Client: Here are the target, an Imm40 family immunity protein from Luteibacter, and a nanobody designed against it.

Target: MTLPSAYDDLLLNKGFSLSERFGIADIALRREDALVGADLLLHAGCVILGGDVYFKDGEHLSLAYANWFTDRKEGEDLADFVLRSHAHTVAYIANFPENAHHEALFSLVTPST

Starting nanobody: QVKLEESGGGLVQAGRSLRLSCAASEHLSSFAVFGWFRQAPGKERESVAVITRRARLRSYADSVKGRFTISRDNAKKTLYLQMNSLKPEDTAVYYCAAVSPSDVDEPSWGQGTQVTVSS

Here is the predicted structure of the unmutated complex.
């Protein structure tokens, strides 16, 4: 499954690299950008397997120790899995508690890479 | 169980417009995802337009951007899809779908409404 170019552009223009602080070859997004990214993946037919949460306090990144995931049900068709995984992602990101002292960032995990 | 009922499908000429409606049994603000999907013959069901984050974010498939507009009427518990500049490739069964944040494992789907665009 090929990720849409608009999603790659979103990561490039709005993302926070996790490699320097955590040694992870991945990128996290602010809440509103992560929701945009989730919709881009939905419209591309890409499943969102889950994601991880990080905190940003100024220039400092730390682990939030929070994540979500969606496993495919036995016999589930792809379109239903895509919708379910998108809905879980949107609900998780939208409902993650806000904090005045640090901002949540979200990385999205897809099956392609 | 959320009930969804689509209406407004039909046969239209290319270049014309059509408006689909989806009546819901619950308030629209209660959904994590509320939107339109379609399935053309021999193809997989695909997303067309969705409203997420309690209606703060609307998004569209690239193939319909600039031509289709998703909107809602909260008082009527109704989701709309305004389809302008219709093309033969828009021919499909259109489905309304909704997912509650408290039950993301159980998406609700409407019965579907046929849209046929003649050249």
């Amino acid at each position: 499954m090929t990720l849409p170019s608009a999603y790659d552009d979103l990561l490039l223009n709005k993302g926070f690299s996790l490699s320097e602080r955590f040694g992870i070859a991945d990128i996290a997004l602010r809440r509103e950008d992560a929701l945009v990214g989730a919709d881009l993946l939905l419209h591309a037919g890409c499943v969102i397997l889950g994601g991880d949460v990080y905190f940003k306090d100024g220039e400092h990144l730390s682990l939030a120790y929070a994540n979500w995931f969606t496993d495919r049900k036995e016999g589930e068709d792809l379109a239903d899995f895509v919708l379910r995984s998108h809905a879980h992602t949107v609900a998780y990101i939208a409902n993650f508690p806000e904090n005045a002292h640090h901002e949540a960032l979200f990385s999205l995990v897809t099956p392609s890479t | 169980q959320v009930k969804l009922e689509e209406s407004g499908g039909g046969l239209v000429q290319a270049g014309r417009s059509l408006r689909l409606s989806c009546a819901a049994s619950e308030h629209l603000s209660s959904f994590a995802v509320f939107g339109w999907f379609r399935q053309a013959p021999g193809k997989e069901r695909e997303s067309v337009a969705v409203i997420t984050r309690r209606a703060r974010l609307r998004s569209y498939a690239d193939s319909v951007k600039g031509r289709f507009t998703i909107s809602r009427d909260n008082a009527k518990k109704t989701l709309y899809l305004q389809m302008n500049s219709l093309k033969p490739e828009d021919t499909a069964v259109y489905y309304c779908a909704a997912v509650s944040p408290s039950d993301v494992d159980e998406p609700s789907w409407g019965q579907g409404t046929q849209v046929t665009v003649s050249s």

How do they sit together?

Consultant: All structures and binding effects here are computed predictions, not laboratory findings. With each chain numbered sequentially, the binder's CDR2 and nearby framework lie along the target helix carrying Leu35, Val36, Asp39, Leu42 and His43. CDR1 and CDR3 meet a second helix, around target Leu83, Ala87 and Val90. This design is our first template, the best so far, against which a variant is judged.

Client: Any binding benefit from alanine in place of both Ser59 and Val104 in the binder?

Consultant: None; the pair is a large predicted liability. Ser59 hydrogen-bonds to target Asp39 and His43, while Val104 rests on target Ala87 and His88. Alanine removes a hydroxyl at one site and bulk at the other, and no reliable pose remains. Either loss could be responsible.

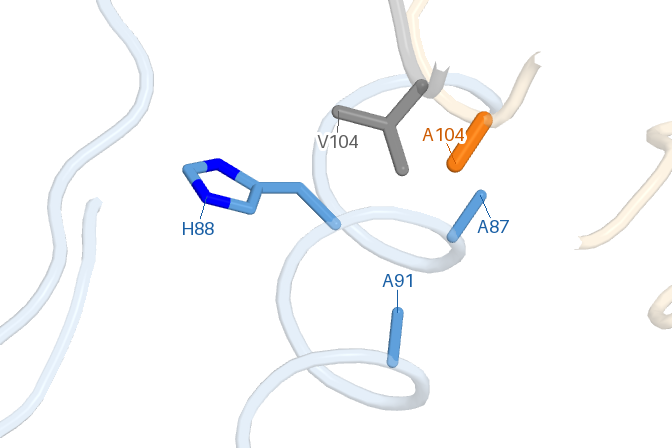
Alanine in place of binder Val104 near target Ala87, His88 and Ala91, with the old side chain gray, the new orange and target residues blue. Dashes in these pictures mark polar contacts in a single prediction; the text follows the consensus of the predictions, so the two can differ.

Client: Valine in place of Pro101 and proline in place of Val104: keep or toss?

Consultant: Toss; predicted binding worsens sharply. Position 101 loses its faint contact with target Ala91 and Asn95, and Pro104 only grazes target Arg84 and His88. CDR3 may sit less snugly, but neither change can be singled out.

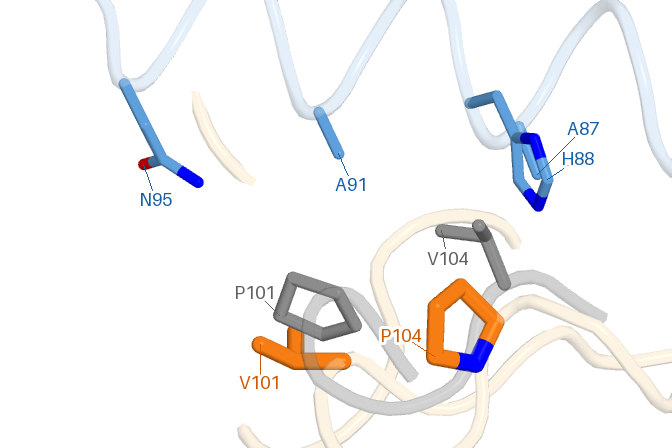
Valine at binder 101 and proline at 104, near target Ala87, His88, Ala91 and Asn95.

Client: Should alanine in place of Arg53 be avoided?

Consultant: No, it boosts predicted binding and enters the template. Arg53 forms a salt bridge with target Glu32 but also lies near the positive target Arg31. Alanine merely brushes target Leu35 and Val90. Relieving the repulsion plausibly outweighs losing the bridge.

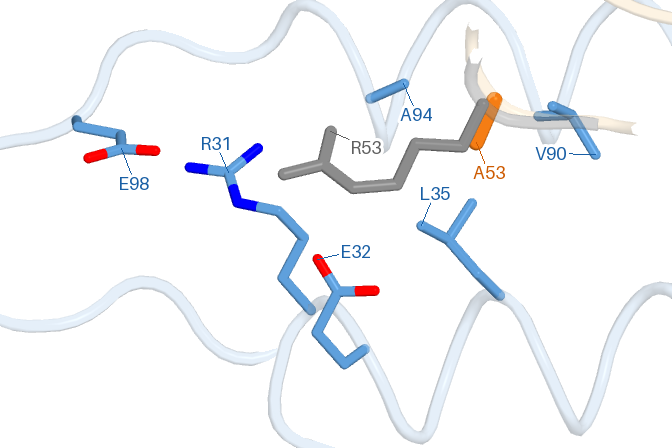
Alanine in place of binder Arg53, near target Arg31, Glu32, Leu35 and Val90.

Client: Categorise this set by affinity: leucine in place of Arg54, glycine in place of Arg56, arginine in place of Leu57 and threonine in place of Ser59.

Consultant: Strongly affinity-reducing, as predicted. Position 54 loses its hydrogen bond to target Asn95. Arg57 pairs with target Glu32 but leaves Leu35, and Thr59 bonds to target His43 but no longer Asp39. Binder Tyr60 also loses its backbone bond to His43. The damage may be cumulative.

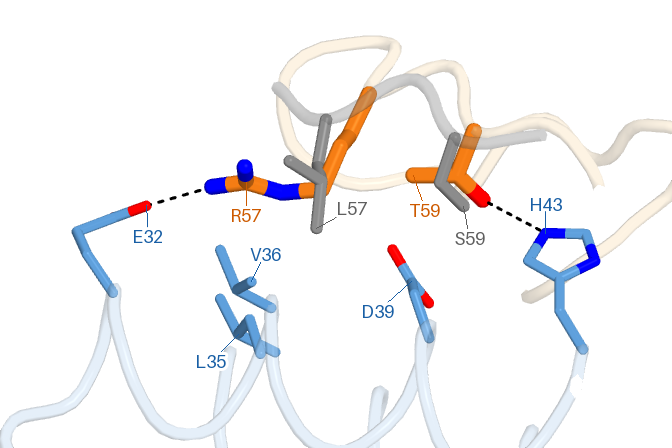
Arginine at binder 57 and threonine at 59, near target Glu32, Leu35, Asp39 and His43.

Client: Could proline in place of Arg54 and Leu57, leucine in place of Arg56 and asparagine in place of Pro101 cost the binder some grip?

Consultant: No, the modelled grip stays about as before, and so does the template. The bond to target Asn95 goes and Pro57 leaves target Leu35 and Val36, but Leu56 now covers both. That hydrophobic patch seems to accept cover from another loop position.

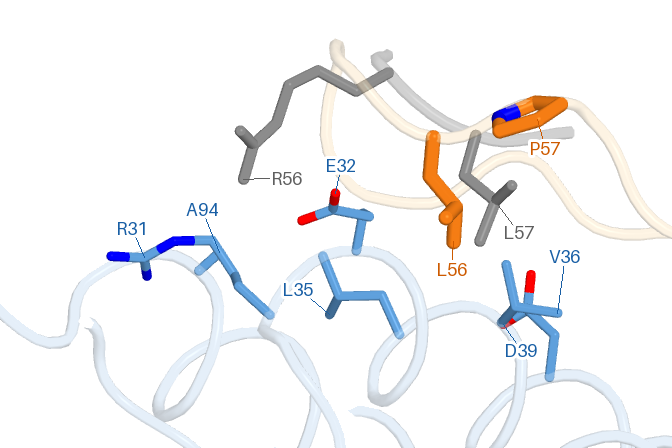
Leucine at binder 56 and proline at 57, near target Leu35, Val36 and Asp39.

Client: Any binding benefit from arginine in place of Ala55?

Consultant: None; here it's a severe predicted liability, leaving no dependable pose. Ala55 has no lasting contact to lose, so the contacts don't explain this.

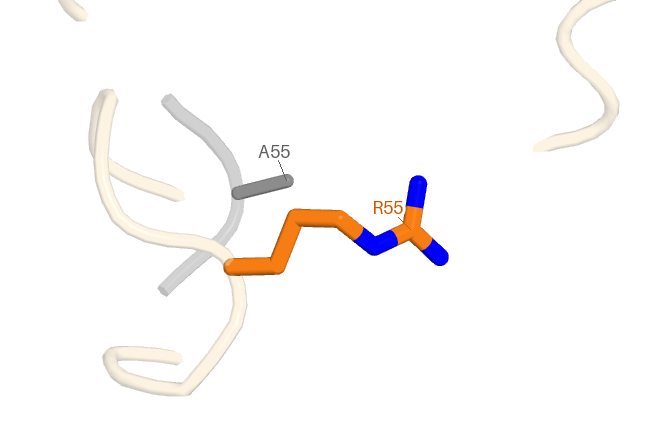
Arginine in place of binder Ala55, with no target residue near enough to draw.

Client: Isoleucine in place of Ala32 and glycine in place of Arg54: keep or toss?

Consultant: Keep; predicted binding improves, and both join the template. Binder Ala32 reaches only target Ala91, whereas isoleucine spans Ala87, Val90 and Ala91, a nonpolar surface suited to a branched hydrocarbon. Glycine gives up the bond to target Asn95, while binder Asp105 gains one to target His88. The wider packing is a likely contributor, though it isn't tested alone.

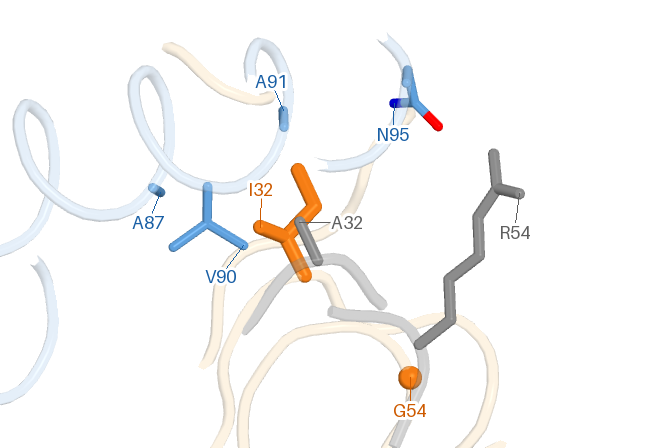
Isoleucine at binder 32 and glycine at 54, near target Ala87, Val90, Ala91 and Asn95.

Client: Should proline in place of Val104, by itself, be avoided?

Consultant: Not necessarily; it's predicted to be neutral, though not adopted. Packing on target Ala87 and His88 gives way to a backbone hydrogen bond with His88. The earlier failure with proline here may therefore reflect Val101 or the older template.

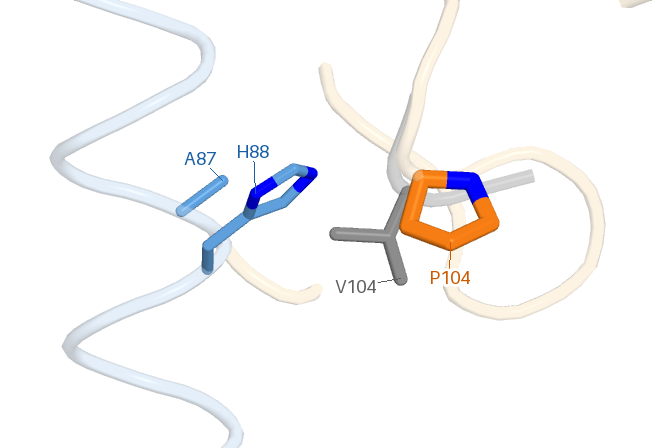
Proline in place of binder Val104, near target Ala87 and His88.

Client: Categorise methionine in place of Leu57.

Consultant: Affinity-neutral in the prediction, so leucine stays. Both are hydrophobic, similar in size, and lie against target Leu35, Val36 and Asp39.

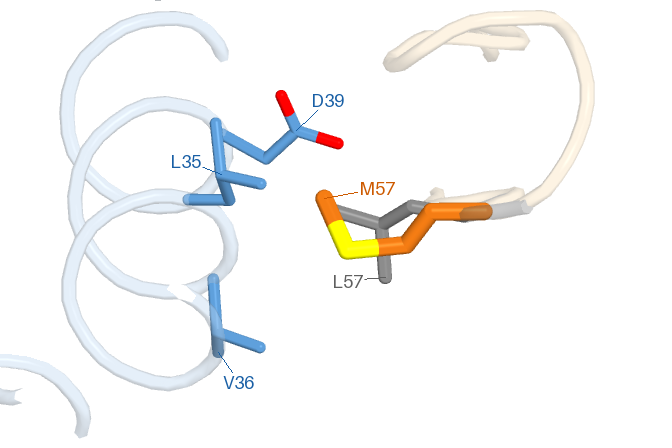
Methionine in place of binder Leu57, near target Leu35, Val36 and Asp39.

Client: Could alanine in place of Val104, alone, cost some grip?

Consultant: No, the predicted grip holds, and the template is unchanged. Like proline, alanine trades valine's packing for a backbone bond to target His88. That casts suspicion on Ser59's loss in the first variant, although the template differs.

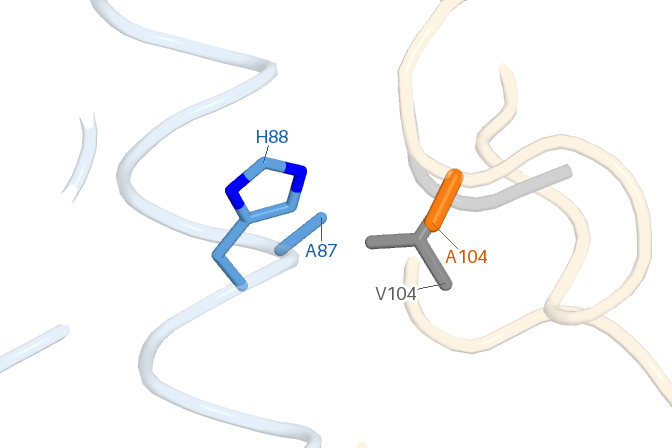
Alanine in place of binder Val104, near target Ala87 and His88.

Client: Any binding benefit from histidine in place of Ser59?

Consultant: None; it's a major predicted liability, with no convincing pose. Serine's small hydroxyl bonds to both target Asp39 and His43. Histidine can hydrogen-bond too, but its ring is probably too bulky here.

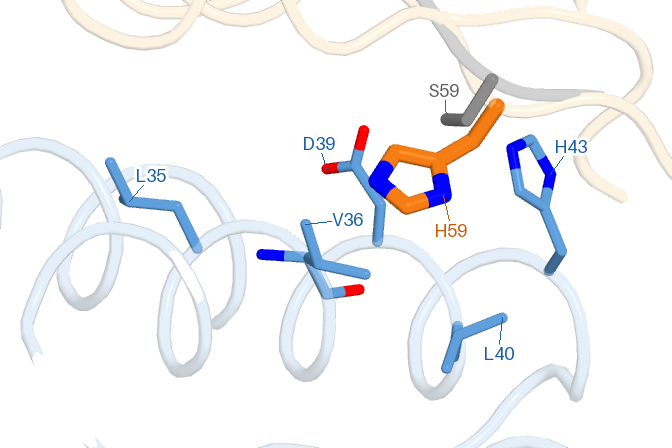
Histidine in place of binder Ser59, laid onto the template's pose near target Asp39, Leu40 and His43.

Client: Isoleucine in place of Val33 and alanine in place of Ser59: keep or toss?

Consultant: Toss; predicted binding collapses, and the pose becomes uncertain. Isoleucine might crowd target His86, where Val33 rests. However, every variant so far without a hydroxyl at 59 loses its pose, making alanine the likelier cause.

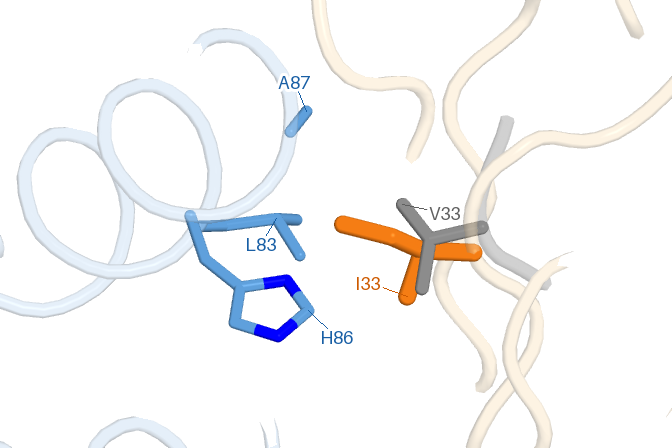
Isoleucine in place of binder Val33, near target Leu83, His86 and Ala87.

Client: Should valine in place of Leu57 with threonine in place of Ser59 be avoided?

Consultant: Yes, predicted binding drops, though less drastically. Threonine preserves the bonds to target Asp39 and His43, but the shorter valine no longer reaches target Leu35, Val36 or Asp39. The exposed patch may explain it, though threonine's extra methyl could also matter.

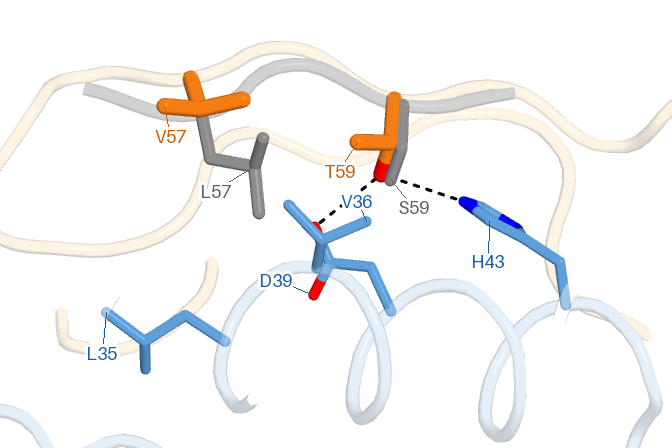
Valine at binder 57 and threonine at 59, near target Leu35, Val36, Asp39 and His43.

Client: Categorise histidine in place of Val104 with lysine in place of Pro107.

Consultant: Heavily affinity-reducing by prediction, with no trustworthy pose. Pro107 nestles against target Leu83 and Arg84; lysine would replace that compact ring with a flexible positive chain beside the arginine. Histidine could also crowd target Ala87 and His88.

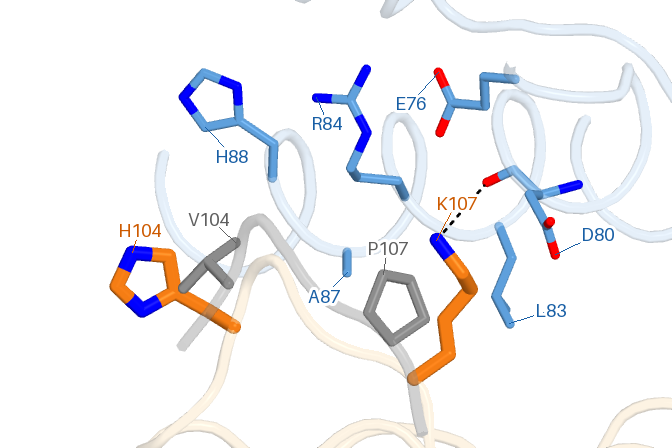
Histidine at binder 104 and lysine at 107, near target Leu83, Arg84, Ala87 and His88.

Client: Could arginine in place of Ala55, alanine in place of Arg58, phenylalanine in place of Pro101 and proline in place of Val104 cost some grip?

Consultant: No, the predicted grip tightens, and this becomes the template. Arg55 takes over from binder Leu57 on target Leu35, Val36 and Asp39, forming a salt bridge with Asp39. Phe101 gains contact with target Ala91, Pro104's backbone bonds to target His88, and position 58 stays clear of the target. No single change earns the credit. Since Arg55 fails in the earlier template, its fit probably depends on its neighbours, perhaps the flexible Gly54.

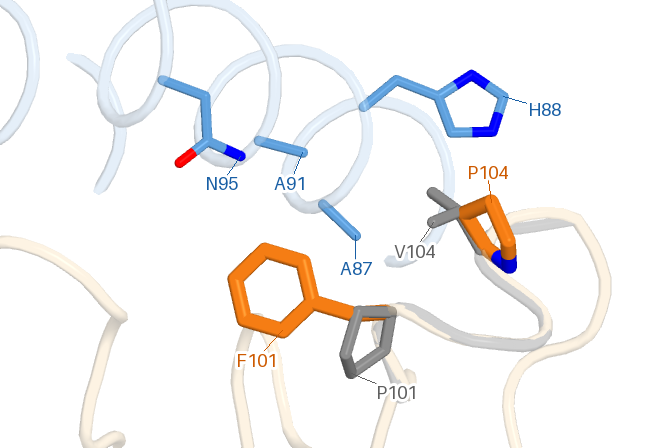
Phenylalanine at binder 101 and proline at 104, near target Ala87, His88, Ala91 and Asn95.

Client: Any binding benefit from leucine in place of Arg55?

Consultant: No predicted benefit, no harm; arginine stays. Leucine loses the salt bridge to target Asp39 but still covers Leu35 and Val36, suggesting that the charge is dispensable.

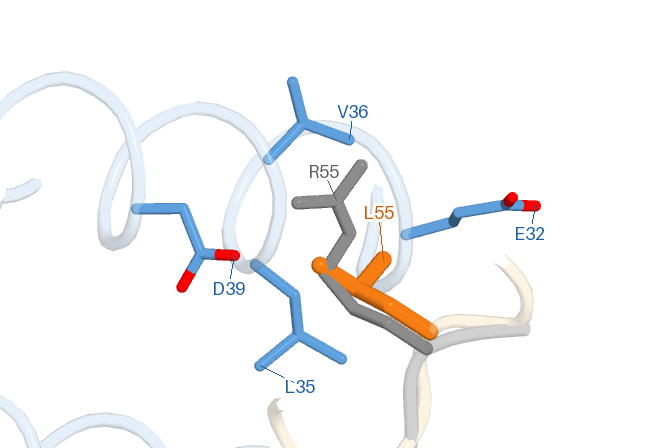
Leucine in place of binder Arg55, near target Leu35, Val36 and Asp39.

Client: Glutamine in place of Ala97 and arginine in place of Phe101: keep or toss?

Consultant: Toss; predicted binding worsens greatly, and no firm pose emerges. Ala97 just skims target Leu83, and Phe101 lies on target Ala91. Both changes bring long polar chains toward nonpolar spots, and either could be the problem.

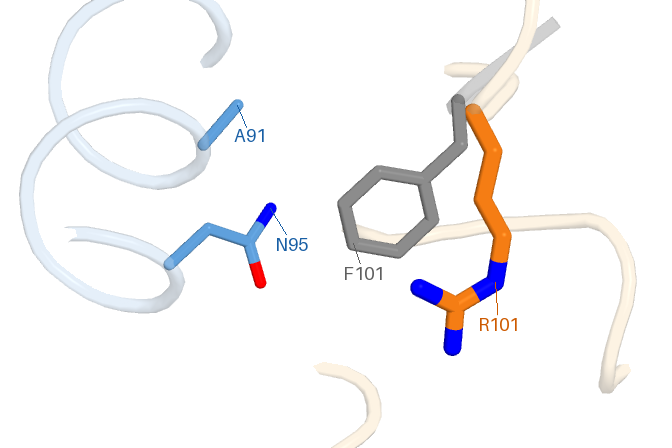
Arginine in place of binder Phe101, laid onto the template's pose near target Ala91 and Asn95.

Client: Should tryptophan in place of Val99 with arginine in place of Pro107 be avoided?

Consultant: Yes, predicted binding drops steeply. Tryptophan still meets target Leu83 and Ala87, while Arg107 swaps packing on Leu83 and Arg84 for a salt bridge with target Asp80. The pose shifts, pulling binder Val33 off target His86 and Ala87, and binder Phe37 off target Leu42. The added bulk may prise the surfaces apart.

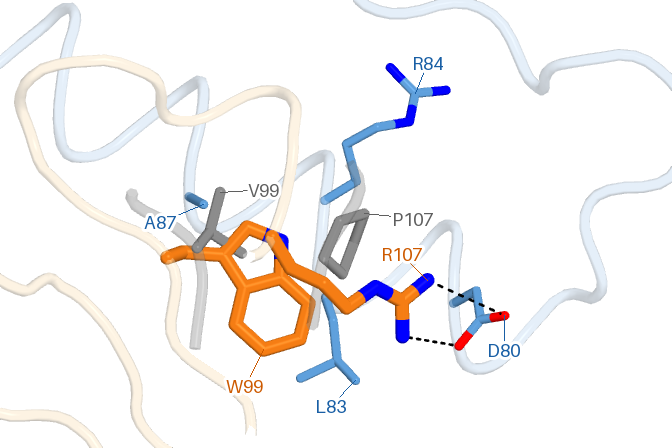
Tryptophan at binder 99 and arginine at 107, near target Asp80, Leu83, Arg84 and Ala87.

Client: Categorise methionine in place of Ala53 with tyrosine in place of Glu106.

Consultant: Affinity-neutral as modelled, so neither is adopted. Methionine gains packing on target Ala94, but tyrosine forfeits the salt bridge to target Lys73. Binder Phe101 also leaves target Ala91, and binder Asp105 loses its bridge to target Arg84. Gain and losses may roughly cancel.

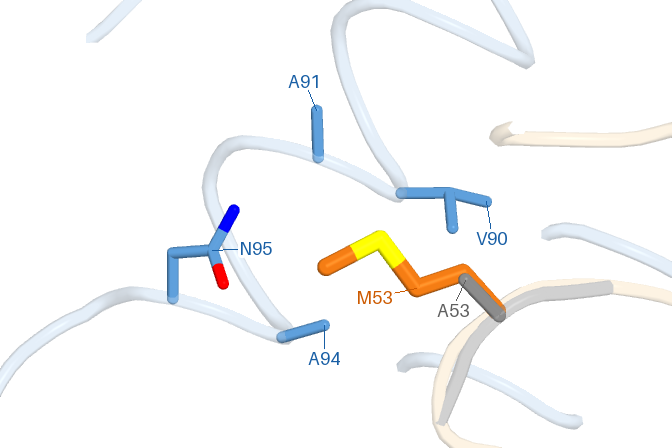
Methionine in place of binder Ala53, near target Val90, Ala91, Ala94 and Asn95.

Client: Which design comes out best?

Consultant: The template carrying Ile32, Ala53, Gly54, Arg55, Ala58, Phe101 and Pro104. It has a confidently modelled interface and is predicted to bind far better than the start.

Its sequence is: QVKLEESGGGLVQAGRSLRLSCAASEHLSSFIVFGWFRQAPGKERESVAVITAGRRLASYADSVKGRFTISRDNAKKTLYLQMNSLKPEDTAVYYCAAVSFSDPDEPSWGQGTQVTVSS

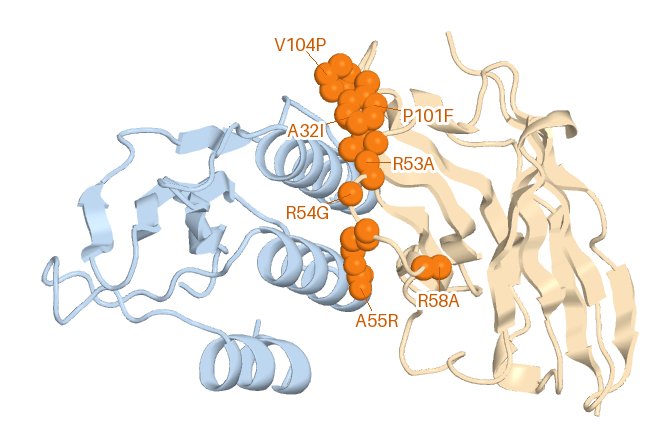
The final complex, with the target pale blue, the binder pale orange and the changed side chains as orange spheres.

Client: So what does this target want from a binder?

Consultant: The predictions favor serine at binder 59, bonding to target Asp39 and His43 with support from binder Ser47 and Tyr60. They favor a CDR2 side chain long enough to cover target Leu35 and Val36, whether from 55, 56 or 57. Along the target's second helix, the best design places nonpolar Ile32, Val33, Phe37, Val99, Phe101, Pro107 and Trp109, while its Asp105 and Glu106 pair with target Arg84 and Lys73. Binder 104 tolerates valine, alanine or proline.

They argue against losing the hydroxyl or adding bulk at binder 59, and against arginine at 53, near target Arg31. Long or bulky replacements at binder 97, 99 and 107 also look risky, though they appear only in combinations. A salt bridge alone is no guarantee of better predicted binding.